# Fitting a minibinder to a PIN domain protein

A binder must persuade its target to trade water for side chains. Where a surface mixes greasy and charged groups, that means covering the first without stranding the second. Here the surface belongs to a PIN domain-containing protein from the Terrabacteria group, and its partner is a helical minibinder of 64 residues. All structures and outcomes below are computed, and none has been checked by experiment.

Target sequence: MSVPIVYDVNVLVTAAASGNSPFRSWPSPPPTSGNASADCVGVANDAAEFSLWLSPHILSNTDRVLSQLFKWEQDRVDAYLAALDAIVEQSGGEVIDPPRTVHDCPDHEDNLVLDLAAEVGALLVVSNDADLISMSPWRGTPIVTPEVFRQKVDGMRRHTRRTR

Starting binder: MSEESEEKLYALLEKLIDQMDEVERNKEKYSEEEFERRIRSLRKKEQFVILGLFLGIEYEDLYK

A model of the two together, with the target as the first chain:
């Protein structure tokens, strides 16, 4: 049984829109891209240690940011969201709409990310958001940057003799 | 977390994975219920060690 993880909207957006995005070469992206957020998406795509879980809220906000702020054509956004759905399925996760139980954050959208984490029992949350990271550990769940996540996974993979 | 502690946690993960592989190799020696129980126990330990790595808990403190 794989370990559940949750990525914040900003991780998914940065993975796609910042330089060195691997999503031009999907489904066979390079092993590392110099884009830590994209590397996190790649870690989930490997379907080795982790199952990626998403919510309609996370997907909808990823759509909105890429289409409205980054001005991506909708067919490009849709292709990326389809790739994320494939990663969720391949990794053993699911897209679910969690109950709204978290009120810890002043930003309601941050609460919605944590709602998902609580519902699926996520072992960790990955985010670039300093406000979320400052709450780590949240109810015993670490909230870490893409850089920290990648670094720890690389260490784990070097030591466990699994495919690298 | 110290580099020494981190290396000990990685070594523990390797040991847990080896133990799960051993249980898998001997799957026919267990009932389905016993097999699932043994794997679930080792998976819980693995998850706990992974959690410790991300929280920065020292090896010596992990099982206190």
């Amino acid at each position: 049984m794989s370990v559940p993880i949750v990525y914040d909207v900003n991780v998914l957006v940065t993975a796609a829109a910042s330089g060195n995005s691997p999503f031009r070469s999907w489904p066979s992206p390079p092993p590392t891209s110099g884009n830590a957020s994209a590397d996190c998406v790649g870690v989930a795509n490997d379907a080795a240690e982790f199952s990626l879980w998403l919510s309609p809220h996370i997907l909808s906000n990823t759509d909105r940011v890429l289409s409205q702020l980054f001005k991506w054509e909708q067919d490009r956004v849709d292709a990326y969201l389809a790739a994320l759905d494939a990663i969720v399925e391949q990794s053993g996760g699911e897209v679910i709409d969690p109950p709204r139980t978290v009120h810890d954050c002043p930003d309601h959208e941050d609460n919605l990310v944590l709602d998902l984490a609580a519902e699926v029992g996520a072992l960790l949350v990955v985010s670039n958001d300093a406000d979320l990271i400052s709450m780590s550990p949240w109810r015993g769940t670490p909230i870490v940057t893409p850089e920290v996540f990648r670094q720890k996974v690389d260490g784990m993979r070097r030591h466990t003799r699994r495919t690298r | 977390m110290s580099e020494e502690s981190e290396e000990k946690l990685y070594a523990l993960l390797e040991k847990l994975i080896d133990q799960m592989d051993e249980v898998e190799r001997n799957k026919e020696k267990y009932s389905e219920e016993e097999f699932e129980r043994r794997i679930r126990s080792l998976r819980k330990k693995e998850q706990f060690v992974i959690l410790g790595l991300f929280l920065g808990i020292e090896y010596e403190d992990l099982y206190k």

Each round edits the best design so far and is compared with it.

## Along the binder's helices

Round 1. The starting binder has no reliable placement on the target, so its contacts are unknown. What does E6R/L53F do, reversing a charge in the first helix and adding a ring in the second?

Prediction: Computed binding goes down. The placement stays uncertain, leaving no contacts to explain why.

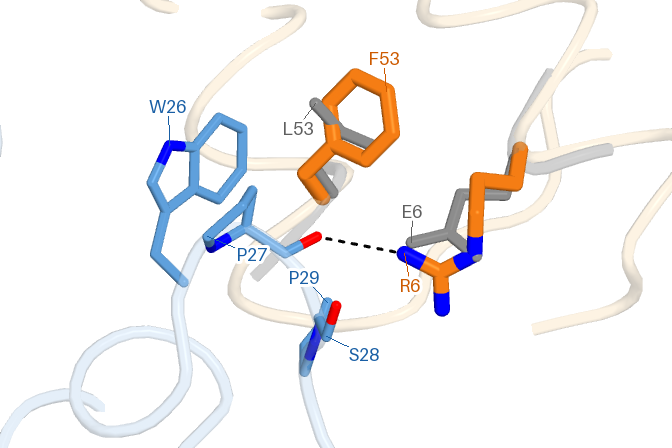
E6R/L53F near target Trp26 and Pro27, with the old binder overlaid on the new pose, old side chains gray, new ones orange and target residues blue. Here and below, any dashes link polar atoms that lie close in one sampled model; a bond that most other predictions lack is treated as absent in the text.

Round 2. How does Q47M/L51M fare, with flexible methionines a turn apart on the second helix?

Prediction: Predicted affinity is lower, and no dependable pose emerges.

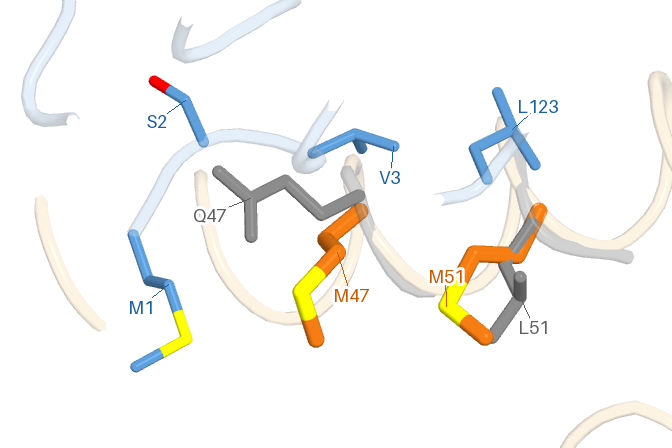
Q47M/L51M, overlaid near target Met1, Val3 and Leu123.

Round 3. What if E14W replaces a first-helix acid with a broad aromatic ring?

Prediction: The edit is predicted to diminish binding. Where the ring would land is unclear.

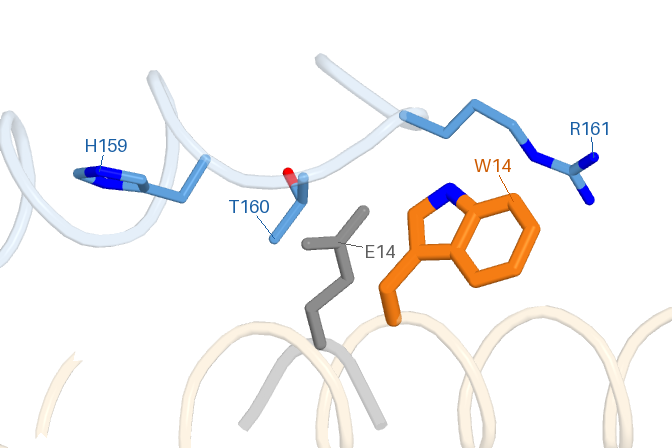
E14W beside target His159, Thr160 and Arg161.

Round 4. I50V/L51W shrinks one second-helix side chain and enlarges its neighbour. What follows?

Prediction: Predicted affinity falls, with the interface still undefined.

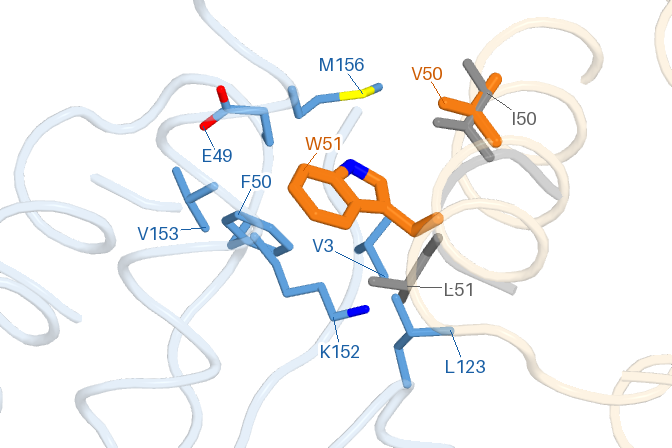
I50V/L51W, overlaid near target Val3, Leu123 and Met156.

Round 5. What about E7A/D18V/L51F, which removes two first-helix acids and puts a ring on the second helix?

Prediction: This variant is predicted to bind more weakly. Its greasier surface finds no definite seat.

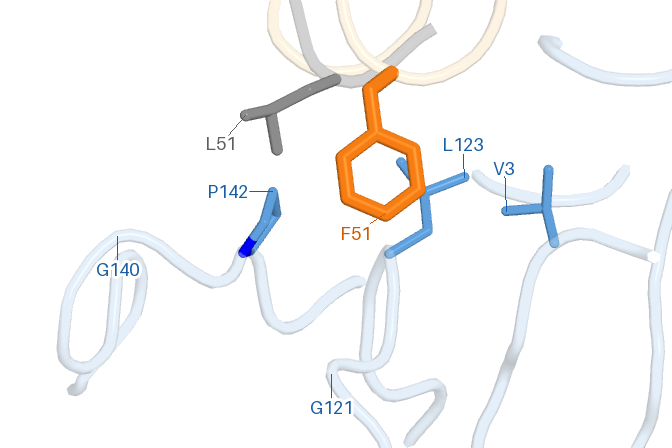
L51F near target Leu123, Gly140 and Pro142.

Round 6. Y10E/R43V/L55V makes the binder more negative and trims both helices' side chains. Which way does it go?

Prediction: Computed binding goes down, again without trustworthy contacts to interpret.

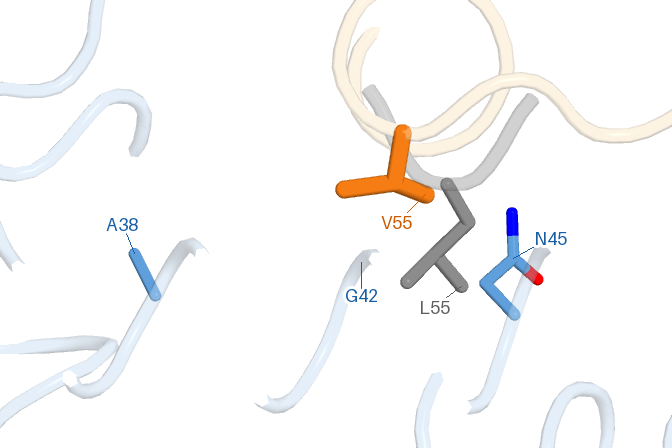
L55V, overlaid near target Ala38, Gly42 and Asn45.

Round 7. What comes of E6Y/Q47Y/I50V, which gives each helix a tyrosine and shortens an isoleucine?

Prediction: Together the edits are predicted to diminish binding, and the pose remains unresolved.

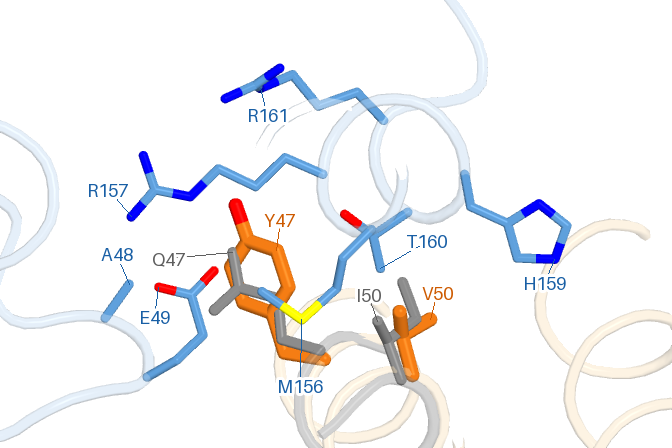
Q47Y/I50V, overlaid near target Glu49, Met156 and His159.

Round 8. What if F54R exchanges a second-helix ring for a positive charge?

Prediction: Predicted affinity is lower, with no clear placement. The starting binder remains the best design so far.

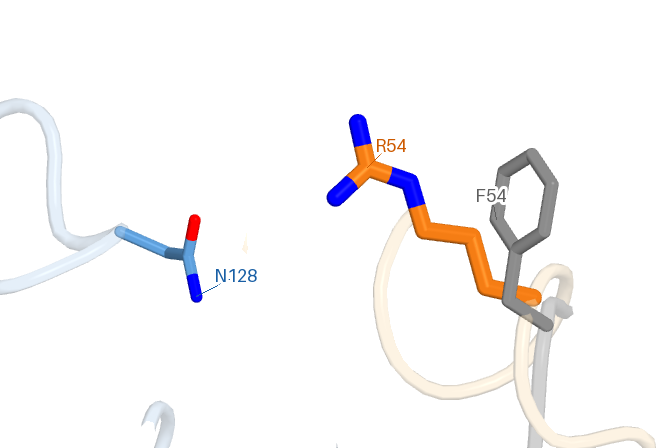
F54R, overlaid near target Asn128.

Round 9. And if L51K exchanges a leucine on that helix for a positive charge?

Prediction: Predicted affinity rises sharply, and L51K is carried forward. The binder now has a defined pose, with its Lys51 against target Leu123 and Pro142. Lysine's carbon chain may cover these loop residues while its charged tip stays in water, which could suit the rim of a greasy patch.

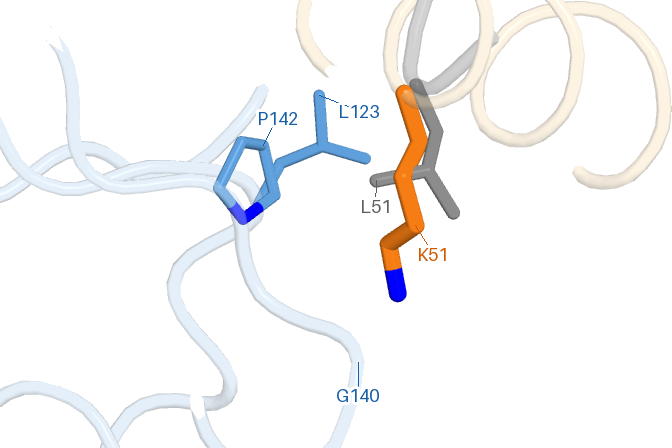
L51K beside target Leu123, Gly140 and Pro142.

## The target's C-terminal helix and neighbouring patch

Round 10. Binder Tyr10 lies against target Gly155, Met156 and His159. What happens when Y10F removes its hydroxyl?

Prediction: Computed binding is about the same, and tyrosine stays. Phenylalanine touches the same residues, suggesting that the ring does the work. Glycine has no side chain, so it leaves room for a ring to lie close to a helix.

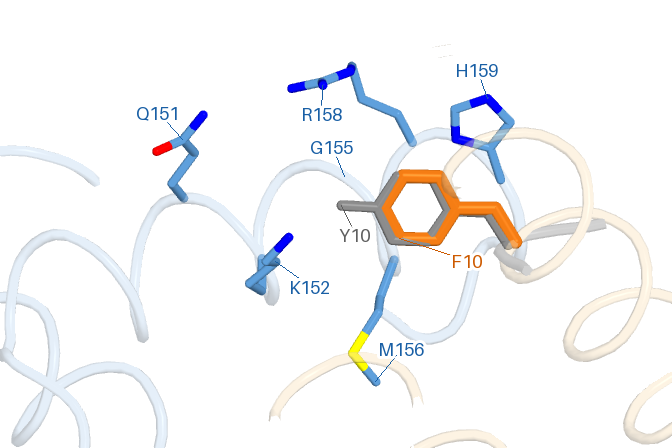
Y10F beside target Gly155, Met156 and His159.

Round 11. Binder Arg43 touches target Met1, and binder Leu55 meets target Pro137 and Pro142. The binder's Phe54 sits among target Leu124, Pro142, Val144, Phe149 and Lys152. How does R43T/F54L/L55I fare?

Prediction: Predicted affinity falls steeply, so the edits are dropped. The binder can no longer be placed reliably. Losing the ring from a hydrophobic hollow is a plausible cause, though any of the edits could contribute.

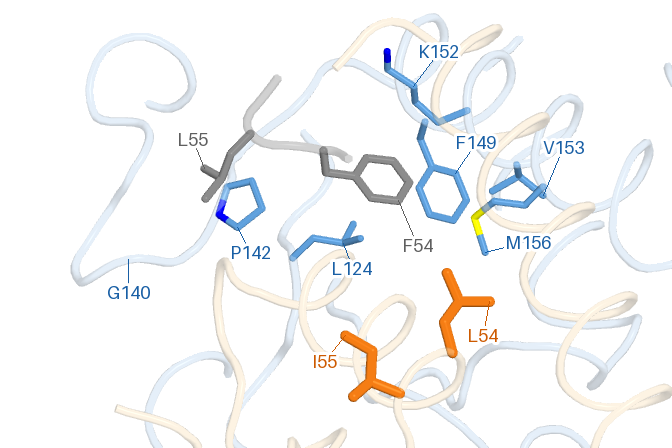
F54L/L55I, laid onto the earlier pose near target Leu124, Pro142 and Phe149.

## The target's N-terminus and loops

Round 12. Binder Arg40 has no lasting contact, while binder Arg43 rests on target Met1. What does R40E/R43F do?

Prediction: The pair is predicted to boost binding and is kept. Binder Phe43 spreads across target Met1, Ser2 and Val3, whereas binder Glu40 only grazes that methionine. A ring probably suits this largely nonpolar stretch, but the change in charge may also matter.

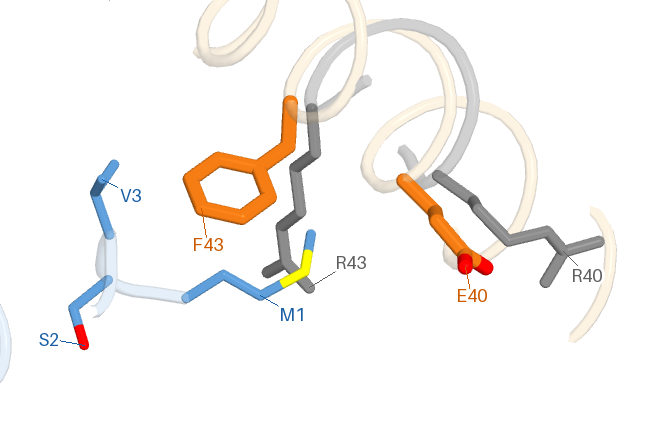
R40E/R43F beside target Met1, Ser2 and Val3.

Round 13. Binder Lys51 lies on target Leu123 and Pro142. What if K51L now restores leucine?

Prediction: The variant is predicted to bind far more weakly, so lysine stays. Leucine reaches the same residues, and the contacts therefore do not explain the gap. Perhaps a charged tip favors one orientation where a wholly greasy face allows several.

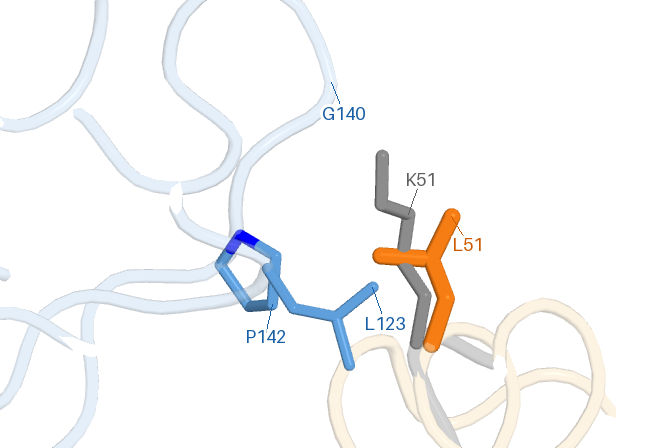
K51L beside target Leu123, Gly140 and Pro142.

## Around target His159 and the tail beyond

Round 14. Binder Glu7 hydrogen-bonds to target His159, and binder Glu46 has no regular partner. What is the effect of E7H/E46Q?

Prediction: Computed binding goes down a long way, and neither edit is kept. Binder His7 only brushes target His159, which also loses its contact with binder Glu14, while binder Leu13 gains one with target Thr160. The lost hydrogen bond is the likeliest cause, although E7H is not tested alone.

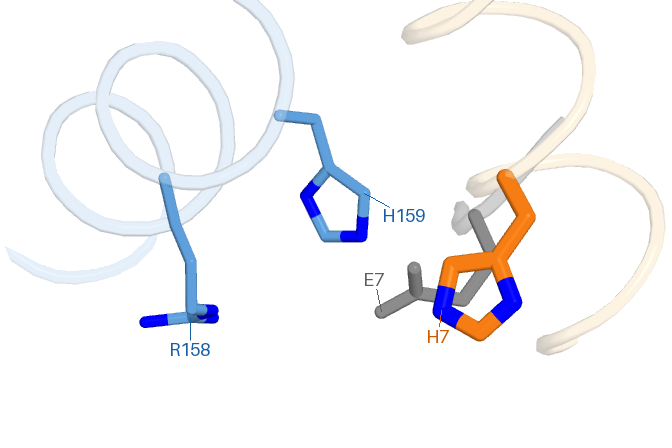
E7H beside target Arg158 and His159.

Round 15. Binder Glu14 leans on target His159 and forms a salt bridge with target Arg161. How does E14Y compare?

Prediction: Predicted affinity is lower, and the edit is set aside. The tyrosine meets target His159 and Thr160, but the salt bridge goes and binder Leu13 leaves target Met156. The bulky ring may disturb the fit between binder and target helices.

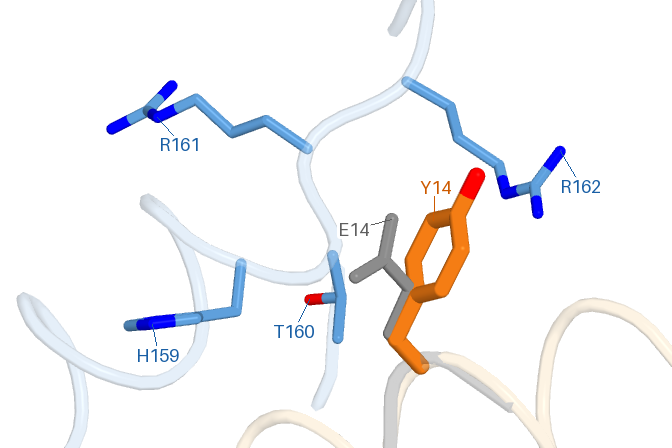
E14Y beside target His159, Thr160 and Arg161.

Round 16. Binder Glu14 still has those partners, binder Ile17 touches target Thr160 and Arg162, and binder Glu46 remains unengaged. What comes of E14A/I17V/E46Y?

Prediction: This design is predicted to bind more tightly and becomes the best design so far. Binder Ala14 keeps target His159 without the salt bridge, binder Val17 just skims target Arg164, and binder Tyr46 reaches target Val3. The binder's Tyr10 and Gln47 also gain contacts with target Lys152 and Leu123, respectively. Smaller side chains may let the first helix settle while the new ring extends the interface, but no single edit can be credited.

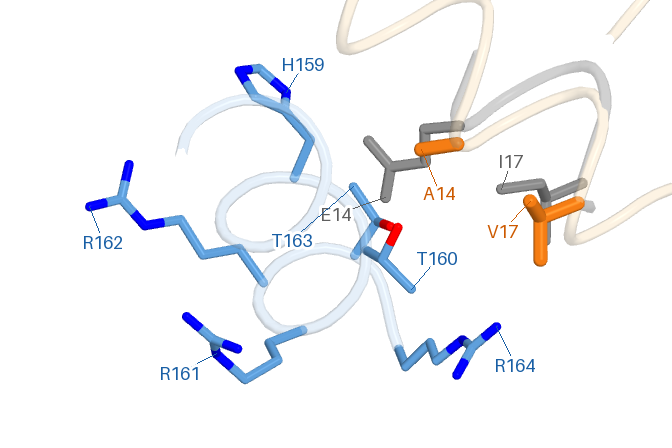
E14A/I17V along target His159 through Arg164.

## Around target Lys152

Round 17. Binder Glu6 forms a salt bridge with target Lys152. What happens when E6D shortens the acid?

Prediction: Predicted affinity is essentially unchanged, and glutamate stays. Aspartate makes the same bridge, probably because the flexible lysine adjusts to its reach.

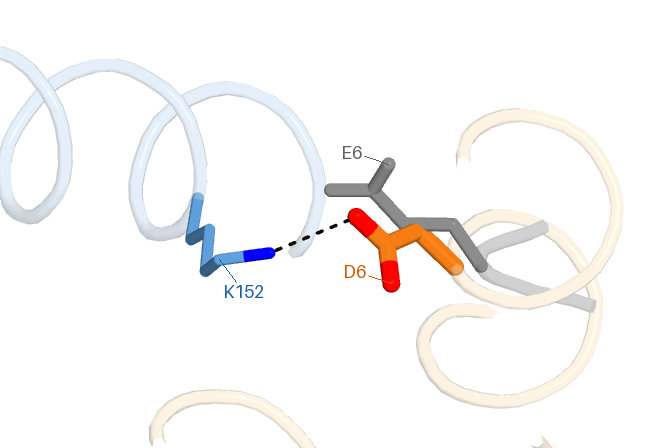
E6D beside target Lys152.

Round 18. Binder Leu13 touches target Met156, binder Tyr46 covers target Val3, and binder Phe54 occupies the hollow by target Phe149. What does L13F/Y46W/F54V do?

Prediction: Computed binding goes down, and the edits are discarded. Binder Phe13 adds target Thr160, and binder Trp46 adds target Glu49. Binder Gln47 also reaches target Val3, and binder Lys51 hydrogen-bonds to the backbone of target Gly140. However, binder Val54 misses target Phe149, and binder Phe43 loses target Ser2. An underfilled hollow may outweigh the additions, though the edits' effects cannot be separated.

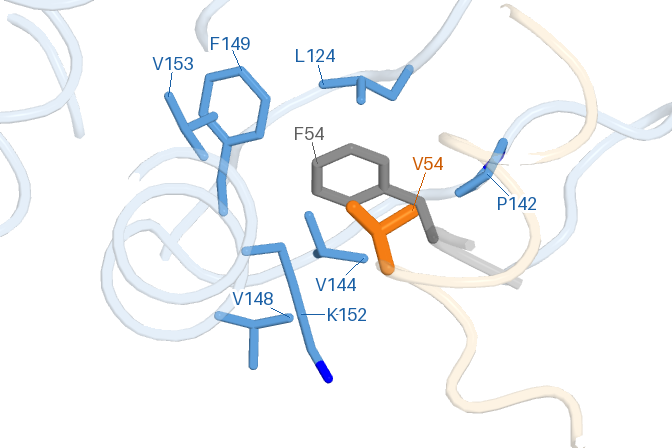
F54V among target Leu124, Pro142, Val144 and Phe149.

## The whole interface

The best design overall comes from round 16 and carries E14A/I17V/R40E/R43F/E46Y/L51K. Its predicted affinity is far higher than the starting binder's, and its interface is modelled with confidence.

Final binder: MSEESEEKLYALLAKLVDQMDEVERNKEKYSEEEFERRIESLFKKYQFVIKGLFLGIEYEDLYK

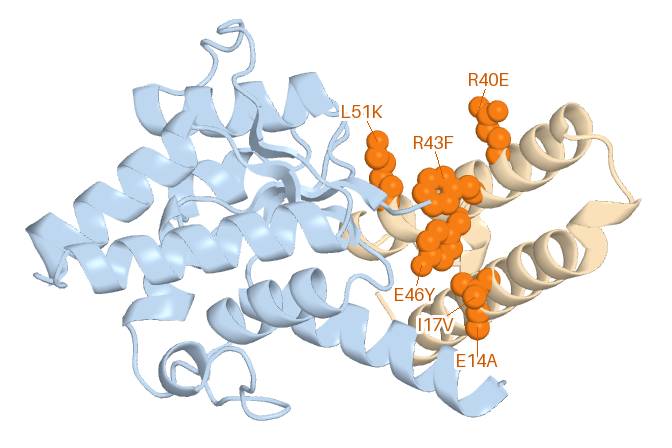
The final complex, with the target pale blue, the binder pale orange and side chains that differ from the start as orange spheres.

On the binder's second helix, the predictions favor a hydrophobic face with lysine at position 51, against target Leu123. That preference for lysine over leucine is the clearest single-edit result. Nearby, binder Phe54 fills the hollow by target Phe149, flanked by binder Ile50, Leu53 and Leu55. Rings at binder positions 43 and 46 cover the target's N-terminus, though each arrives with other edits.

On the first helix, the predictions favor an acid of either length at position 6 for target Lys152, glutamate at 7 for target Arg158 and His159, and a ring at 10 over target Gly155 and Met156. Small side chains appear to suit binder positions 14 and 17. The choices to avoid are leucine at 51, a bulky ring at 14 and, less certainly, shrinking the binder's Phe54 or replacing its Glu7.